Substitutions in a minibinder against cell division cycle protein 123

Our target is cell division cycle protein 123 from the Sordariomycetes fungi, a member of a family that helps assemble the translation initiation factor eIF2. The site we are looking at is a patchwork of helices and loops, with charged, polar and hydrophobic side chains.

Here is the target sequence, which may be one domain of the protein: MKLTEINYREVERALKTPNQTEFNTSFHSAEEAPDLTRPSEAPVSFKRWLPVILSLRNTTSSAPPVQTITLSKSQARLLLKTAEGSIQTGTLNRMYAEDIAEEITPLLQSQLVFPPEGLFLRLAACSPKDGAHLTRGKIAMNTVQEIILRIVTSVRARNALHNSLEAGEETFDLFFLPFDERMSSDQEYRVFCPPGGRRITAVSQYQWHKGWRYGDRHIDLRKEKANTILSGIAAVHKCILEDLDEEDELDKLLLQQGFSFDVFFDAGTEACELVELNGFGVRSSCGSCLFQWVKDREQLYGGTNELEFRVAI

And here is the starting binder, with 69 residues and three helices: SEEEDQQRADQLEALIDRLAKIYFENGDPLSDEDEDILQYLIAALDALRRAGNARADRLYNRVMNIFFR

Predicted complex (target, then binder):
Amino acid sequence: MKLTEINYREVERALKTPNQTEFNTSFHSAEEAPDLTRPSEAPVSFKRWLPVILSLRNTTSSAPPVQTITLSKSQARLLLKTAEGSIQTGTLNRMYAEDIAEEITPLLQSQLVFPPEGLFLRLAACSPKDGAHLTRGKIAMNTVQEIILRIVTSVRARNALHNSLEAGEETFDLFFLPFDERMSSDQEYRVFCPPGGRRITAVSQYQWHKGWRYGDRHIDLRKEKANTILSGIAAVHKCILEDLDEEDELDKLLLQQGFSFDVFFDAGTEACELVELNGFGVRSSCGSCLFQWVKDREQLYGGTNELEFRVAI
Amino acid sequence: SEEEDQQRADQLEALIDRLAKIYFENGDPLSDEDEDILQYLIAALDALRRAGNARADRLYNRVMNIFFR
Repeated sequence: MKLTEINYREVERALKTPNQTEFNTSFHSAEEAPDLTRPSEAPVSFKRWLPVILSLRNTTSSAPPVQTITLSKSQARLLLKTAEGSIQTGTLNRMYAEDIAEEITPLLQSQLVFPPEGLFLRLAACSPKDGAHLTRGKIAMNTVQEIILRIVTSVRARNALHNSLEAGEETFDLFFLPFDERMSSDQEYRVFCPPGGRRITAVSQYQWHKGWRYGDRHIDLRKEKANTILSGIAAVHKCILEDLDEEDELDKLLLQQGFSFDVFFDAGTEACELVELNGFGVRSSCGSCLFQWVKDREQLYGGTNELEFRVAI
Repeated sequence: SEEEDQQRADQLEALIDRLAKIYFENGDPLSDEDEDILQYLIAALDALRRAGNARADRLYNRVMNIFFR
């Protein structure tokens, strides 16, 4: 493992540069990578990987580790129709408010248990984090009203519902997990697995725009901490690979395209927990964090002999 | 027209750059006014990307990677 310590002044300079292209790039054009295609996101569906995520999660919430609410086709269509006006205004579209209160609100209120920390919502294809907050800055949801607002004002959710309806799906799952503030912390890392999927070539601190949590430590302690984190990452990677079904077409596509995954490092247990899987590649929507997809293509695609772990100090 | 679409995309990109600078310098959360601008950007980029605009698709993804993981 090569630990690369990016000088934070370089990150800071990039942050002050309009339309900076040095860090956290994604979705590069065909002109920038004419030999590559945009990967499918179907293999990294949250529904597919939820069992692995839950098996690795170390939580003591009073609520179930996941609560699944299944929408009918008509309920999904109602949410989709509601979203068309709600996204524009950031508020629940009043045209459909009575239908929402009749068809959606009772479904959620009768089935959901709200723990003190609140709930986090995922759809199979996305998290609707881009939806409006009833209370500014409050990501966790403690009421059905917060959930509905988040869904109907989210472009991600609207697109996921639309795509599922166009594919002819008859039921639509909402996954509610107890909110875990660790999953947005300075202890999160992004891990890159190129085509083949069985090798890790790169790791970056997830919060690429900040100094690394362990950056103030002596160099020997920084390297030791990176090795400890990498050991936890390797254990999560092994669990992902062991869950693969070699006969499943989407799991085969995952390996063929490569994938990235995000982990939370628990400093107390010194183990990692799986947060989610994302796409891999120069043309993918996955942000490269402290890497740059075009500049660092050789490292990310496995053209070097050594895994590179990047942090900003 | 294509010229109008290019000028629109330029304006949206400049707004992204401005919001990104504020976000990284001041941290979370954005002000009420800046949050309204972000919602406008998301909606405008979404409309253009649904109409097939490849640049808007890239700009939309950039917004999501900066502000929403």

All the structures and binding outcomes that follow are computed, and none is measured.

At the start, the binder's first helix lies against target L15, P18, N19, W208 and H209. Its second helix reaches target R136, V155 and R158, and its third meets target F27, R38, D130 and R156, ending in a short tail near target K129. We compare each variant with the reference, meaning the best design so far, and its substitutions carry forward only if it improves on that reference.

We begin with A43L+F68A, which is predicted to bind far worse than the starting design. Binder A43, in the second helix, only grazes target I87 and Q88, while F68 in the tail rests against target K129 and D130. The variant cannot be placed reliably on the target, so we have no new contacts to inspect. Removing the ring may cost useful packing, or leucine may crowd position 43. The starting design remains the reference.

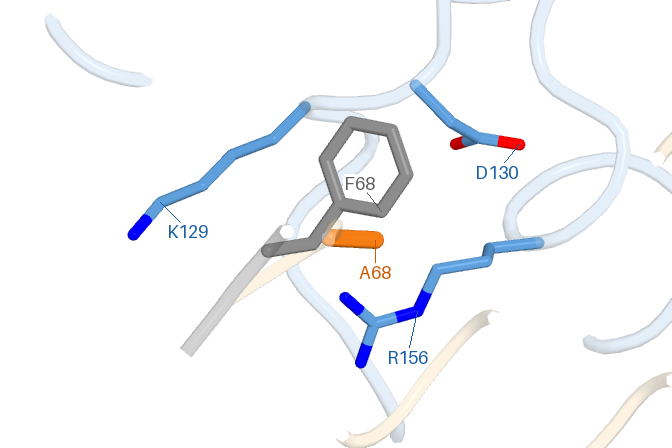
F68A is shown near target K129, D130 and R156, with the old side chain in gray, the new one in orange and target residues in blue. These views use one predicted model apiece and draw its polar contacts as dashes; a bond that most other predictions lack is treated as absent in the text.

Q39L+D46I is expected to be a much weaker binder. Both positions are in the second helix, where Q39 brushes target I87, D130 and T153, and D46 lies against target V155 and forms a salt bridge with target R158. No dependable structure emerges for this complex. Isoleucine cannot offer the polar interactions of aspartate, which is a plausible cost, though the leucine may contribute too.

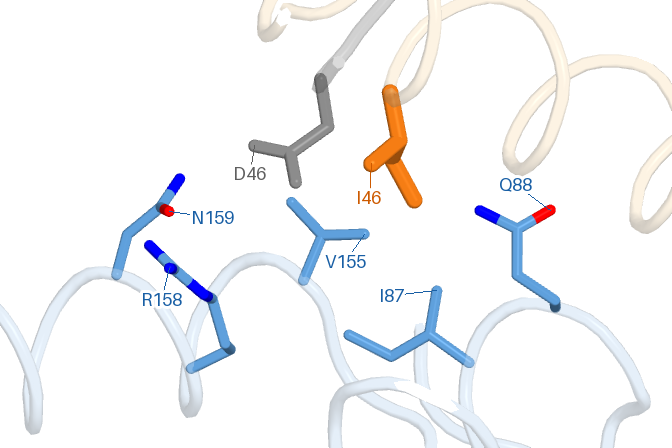
D46I is shown with target I87, Q88, V155, R158 and N159.

R58K+M64Q, in the third helix, is predicted to bind better. Binder R58 hardly reaches target F27 and S29, whereas the lysine forms a salt bridge with target E32. At position 64, glutamine keeps methionine's packing against target D130 and R156 and adds hydrogen bonds to both. An amide can both donate and accept, which suits a spot between an acid and a base. Elsewhere, binder Q39 gains a hydrogen bond to the backbone of target I87, and binder R69 loses its salt bridges to target E188, D262 and E276. We cannot divide the credit, and both substitutions enter the reference.

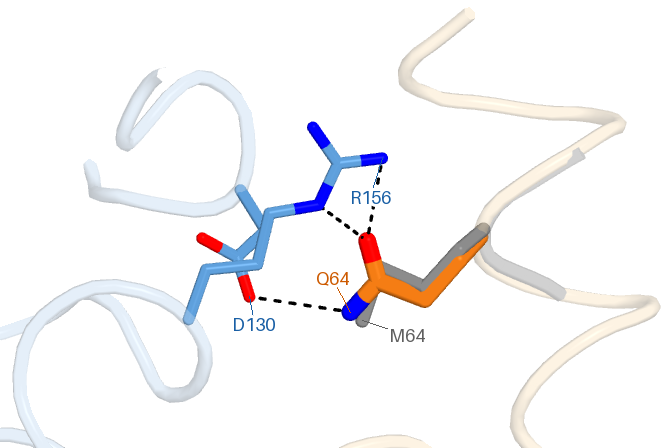
M64Q is shown beside target D130 and R156.

F24E+Q39D is predicted to be very harmful. In the reference, F24 in the first helix nestles against target L15, W208 and H209, and Q39 has its hydrogen bond to the backbone of target I87. The variant's position is uncertain, but putting a charge into a largely hydrophobic patch is probably costly, and the shorter aspartate may be unable to replace glutamine's bond.

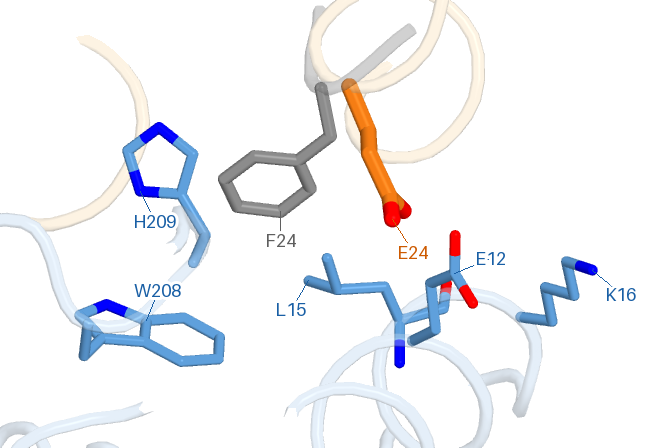
F24E is shown near target L15, W208 and H209, with the variant laid onto the earlier design's pose.

With I42S+Q64F, predicted binding stays about the same. Binder I42, in the second helix, sits against target V155, which serine scarcely reaches. Phenylalanine at 64 keeps the packing with target D130 and R156 but gives up the hydrogen bonds. Binder Y60 gains a hydrogen bond to target D130, while other polar contacts disappear, including the salt bridge from binder K58. Either both positions are tolerant or the effects offset each other. The reference stays.

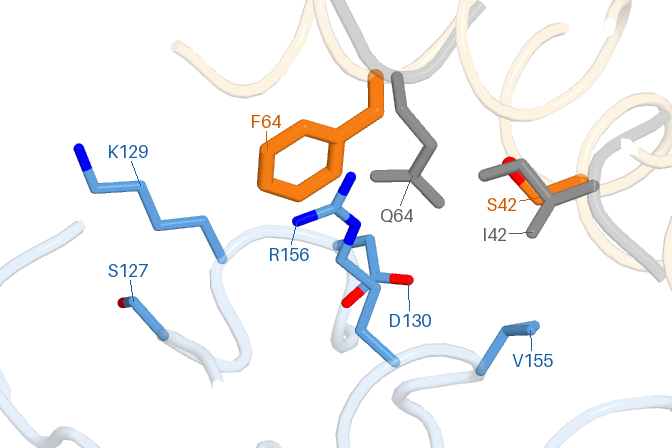
Q64F and I42S are shown with target K129, D130, V155 and R156.

D17L+D57N is predicted to bind worse. Binder D17, in the first helix, lies against target P18 and N19 and hydrogen bonds to the backbone of N19. Binder D57, in the third, touches target F27 and pairs with target R38. We have no trustworthy view of the new contacts, but leucine cannot make that hydrogen bond and asparagine cannot make a salt bridge, so either could be responsible.

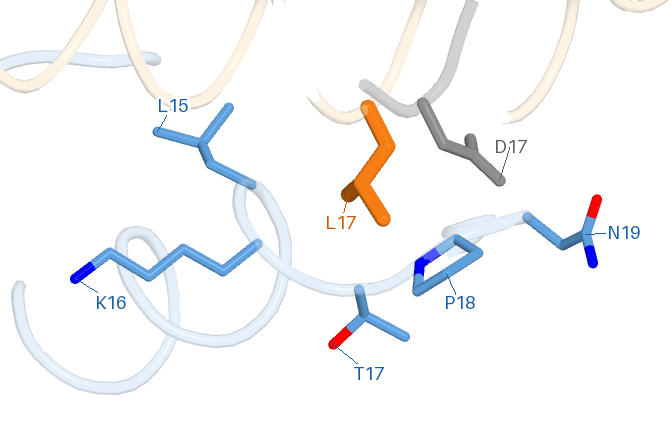
D17L is shown alongside target residues L15 through N19.

D32E+D46S, in the second helix, is expected to be a weaker binder. Glutamate at binder position 32 still leans on target R136 but loses aspartate's salt bridge to it. Serine at 46 still touches target V155, but loses the salt bridge to target R158 and a hydrogen bond to target N159. Binder Q39, K58 and R62 lose polar contacts too. A thinner polar network may explain the result, and neither substitution is kept.

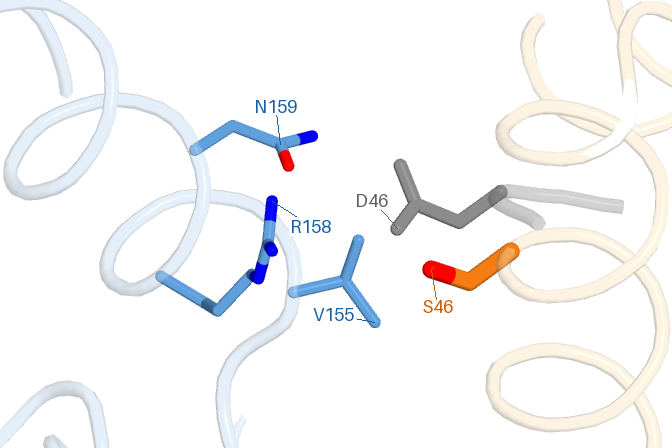
D46S is shown with target V155, R158 and N159.

D17L+D46L is predicted to bind far worse. These leucines replace the aspartates that engage the backbone of target N19 and the side chains of target R158 and N159. The complex has no reliable predicted arrangement. Leucine branches much as aspartate does, so the likely lesson is that a similar shape is not enough at one or both positions.

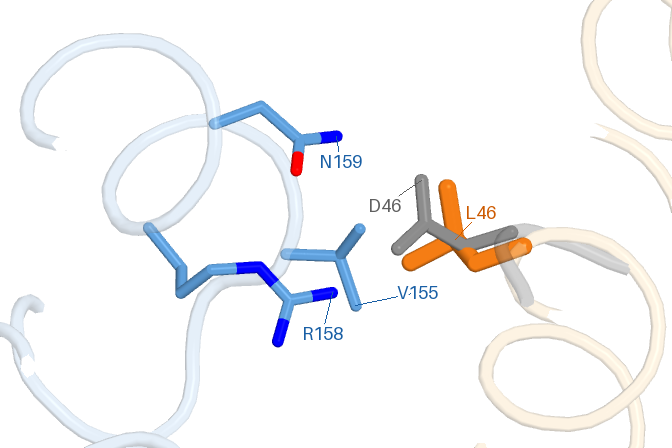
D46L is shown near target V155, R158 and N159, with the variant superimposed on the earlier design's pose.

E13R+R69K is predicted to be strongly harmful. Binder E13, in the first helix, hydrogen bonds to target N19. The terminal R69 rests on target Y206 and bonds to target K129 through its own backbone. Reversing the charge at 13 is the more drastic chemistry, but with two substitutions and no dependable placement, blaming it is only a guess.

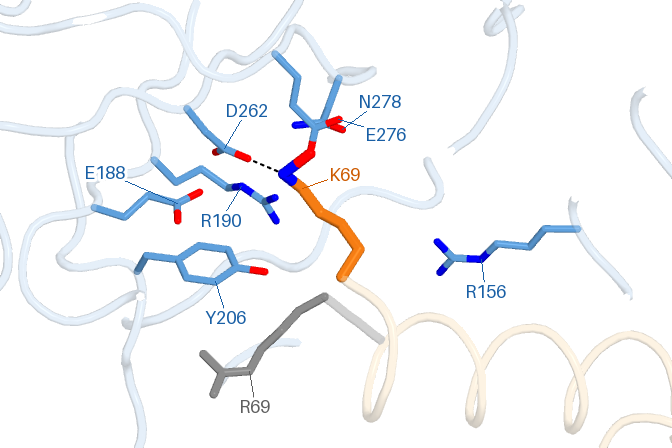
R69K is shown with target residues including E188, Y206, D262 and E276.

D17S+E35R is predicted to be harmless, with no gain either. Serine at 17 barely reaches target P18 and N19. In the second helix, E35 has packing and a salt bridge with target R136, while the arginine finds no lasting partner. So the contacts of these two acids appear dispensable. If leucine at 17 contributes to the earlier setbacks, its bulk or hydrophobicity may matter more than the missing hydrogen bond. We keep the reference.

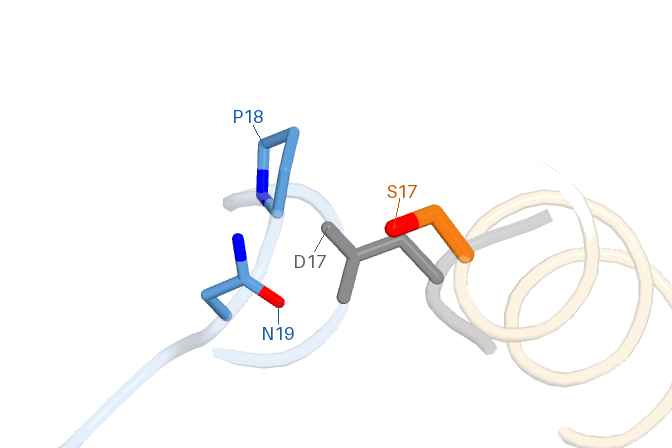
D17S is shown next to target P18 and N19.

R50A+R69H is expected to bind about as well as the reference. Binder R50, in the second helix, sits near the like charge of target R158, and alanine removes that encounter without making a steady contact. Histidine at 69 keeps the backbone bond to target K129 and the packing with target Y206, and adds a hydrogen bond to that tyrosine. Binder A43 gains packing, while binder D46 loses its bond to target N159. These changes bring no net benefit, and neither substitution carries forward.

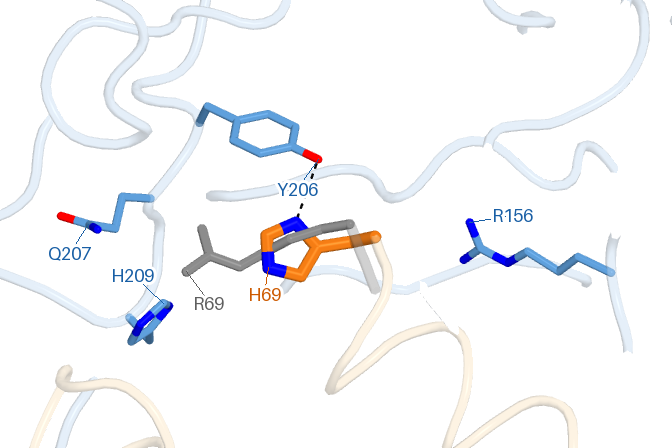
R69H is shown with target R156, Y206, Q207 and H209.

F24T+P29D is predicted to bind worse. Threonine at 24 retains contact with target L15 but no longer reaches target W208 or H209. Binder position 29, in a loop, has no steady target contact before or after, although its neighbor D28 gains a hydrogen bond to target H209. Lost aromatic packing is the natural suspect, but removing proline could also loosen the loop.

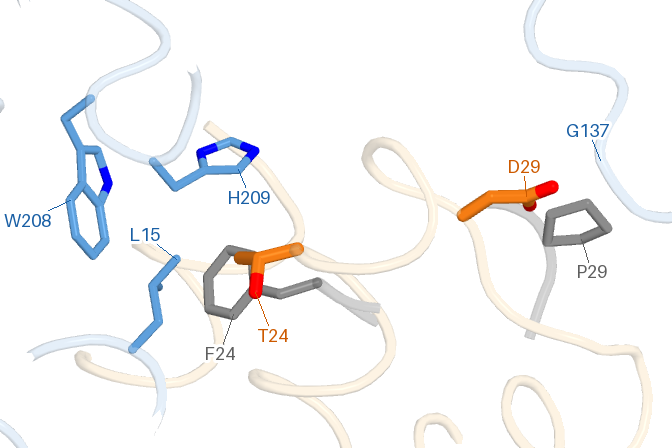
F24T and P29D are shown with target L15, G137, W208 and H209.

D32E+D57E is expected to be a stronger binder. Each acid grows by one carbon. Binder E32 stays against target R136 without the former salt bridge, and binder E57 keeps the salt bridge to target R38 without the former packing against target F27. These contacts do not explain the gain. Both substitutions join the reference, and since D32E is acceptable here, suspicion for the earlier D32E+D46S result shifts toward the serine.

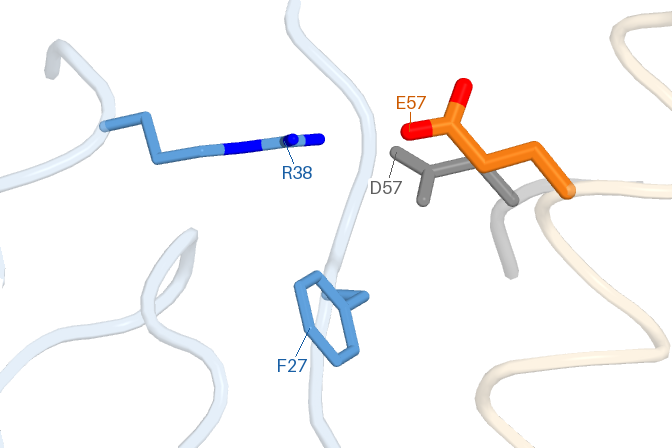
D57E is shown beside target F27 and R38.

For G27Y+D46S, the prediction is much weaker binding. Binder G27 is a loop residue just within reach of target K210, and D46 contacts target V155 and R158. We cannot say with confidence where this variant sits. It again removes the acid at 46, and tyrosine may also strain or crowd a loop that accommodates glycine.

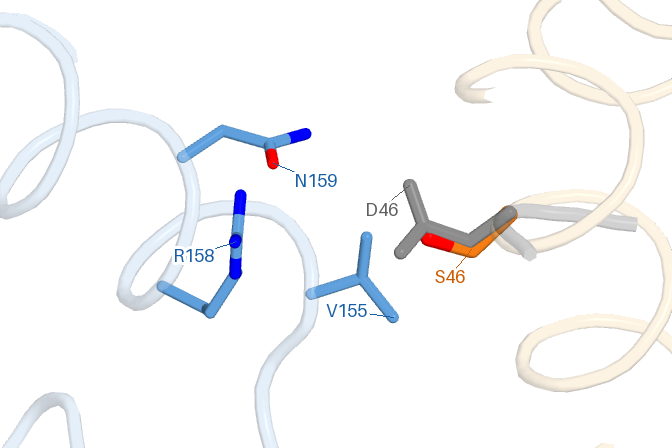
D46S is shown near target V155, R158 and N159.

Q39R, on its own, is predicted to be helpful. In the current reference, this glutamine only skims target I87, G90, A132 and T153. Arginine settles against target I87, Q88 and G90, suggesting that its length covers this surface better. Around target R136, the backbone of binder L30 gains a hydrogen bond while binder E35 and D36 lose salt bridges. Binder N65 also gains a bond to the backbone of target S285. Here we can credit a single substitution, and it enters the reference.

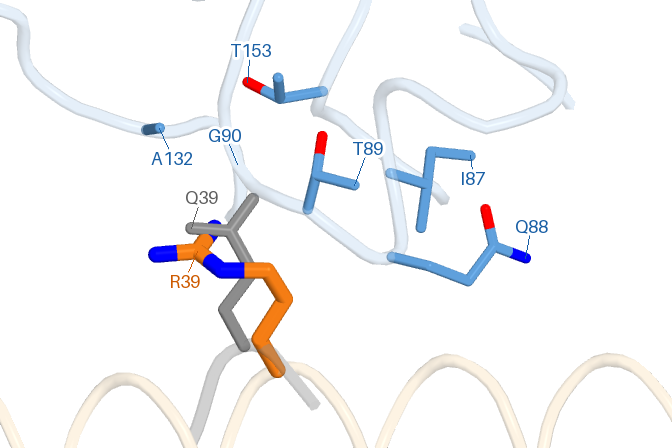
Q39R is shown with target I87, Q88, T89, G90, A132 and T153.

N61H+Q64E, in the third helix, leaves predicted binding essentially unchanged. Histidine lies against target F27, as asparagine does. Glutamate at 64 trades glutamine's packing and hydrogen bonds with target D130 and R156 for a salt bridge with R156 alone. Attraction to the arginine may be balanced by a poorer match with the aspartate, though contacts also shift elsewhere. The reference stands.

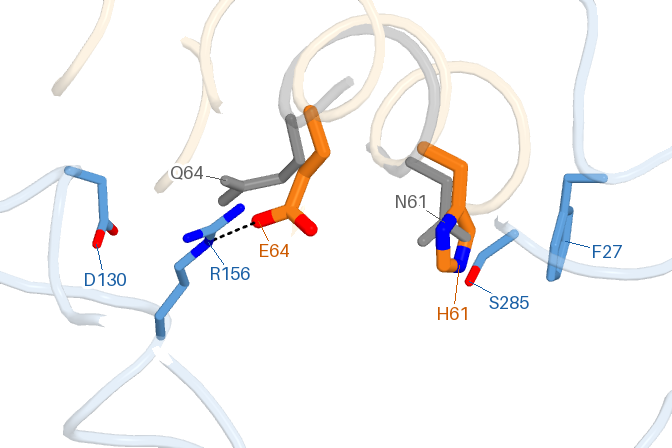
Q64E and N61H are shown with target F27, D130, R156 and S285.

I42V+R69P is predicted to bind better. Valine preserves isoleucine's packing against target V155. Proline gives up arginine's contact with target Y206 but keeps the backbone hydrogen bond to target K129. Binder E35 regains its salt bridge to target R136, while binder D46 loses its bridge to target R158. The contacts offer no clear explanation, although proline might steady the tail. Both substitutions carry forward.

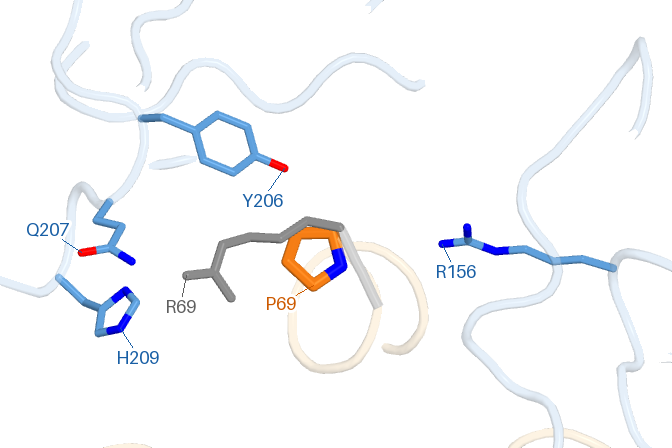
R69P is shown with target R156, Y206, Q207 and H209.

That variant is the best design overall. It carries D32E+Q39R+I42V+D57E+R58K+M64Q+R69P, has a confidently modelled interface, and is expected to be a far stronger binder than the starting design.

Its sequence is: SEEEDQQRADQLEALIDRLAKIYFENGDPLSEEDEDILRYLVAALDALRRAGNARAEKLYNRVQNIFFP

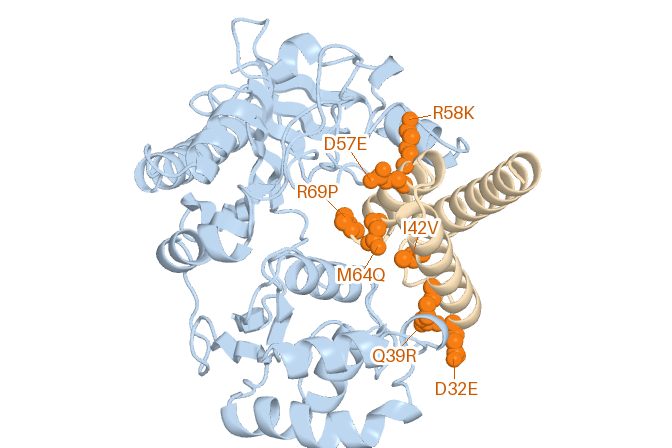
The whole final complex is shown with the target in pale blue, the binder in pale orange and the side chains that differ from the start as orange spheres.

So what does this target want from a binder? On the first helix, the predictions favor an aromatic side chain at 24 against target L15, W208 and H209. On the second, they favor arginine at 39 along target I87 and G90, and aspartate at 46 beside target V155, R158 and N159, with valine sufficient at 42. Every variant replacing F24 or D46 is predicted to bind worse, although each also carries another substitution. The best design keeps D46 hydrogen bonded to target N159 without the salt bridge, so that bridge alone is unlikely to explain the preference.

On the third helix, the predictions favor glutamate at 57 facing target R38, lysine at 58 facing target E32, and glutamine at 64 between target D130 and R156, though 64 appears to accept other side chains. In the tail, they favor keeping phenylalanine at 68 and the backbone bond from 69 to target K129, which proline supplies.

What to avoid is less certain, because the evidence comes from paired substitutions. The predictions argue against small or charged residues at 24, hydrophobic residues or serine at 46, leucine or aspartate at 39, and leucine at 17. They also call for caution about reversing the charge at 13, neutralizing it at 57, adding bulk at 27 or 43, or removing the ring at 68.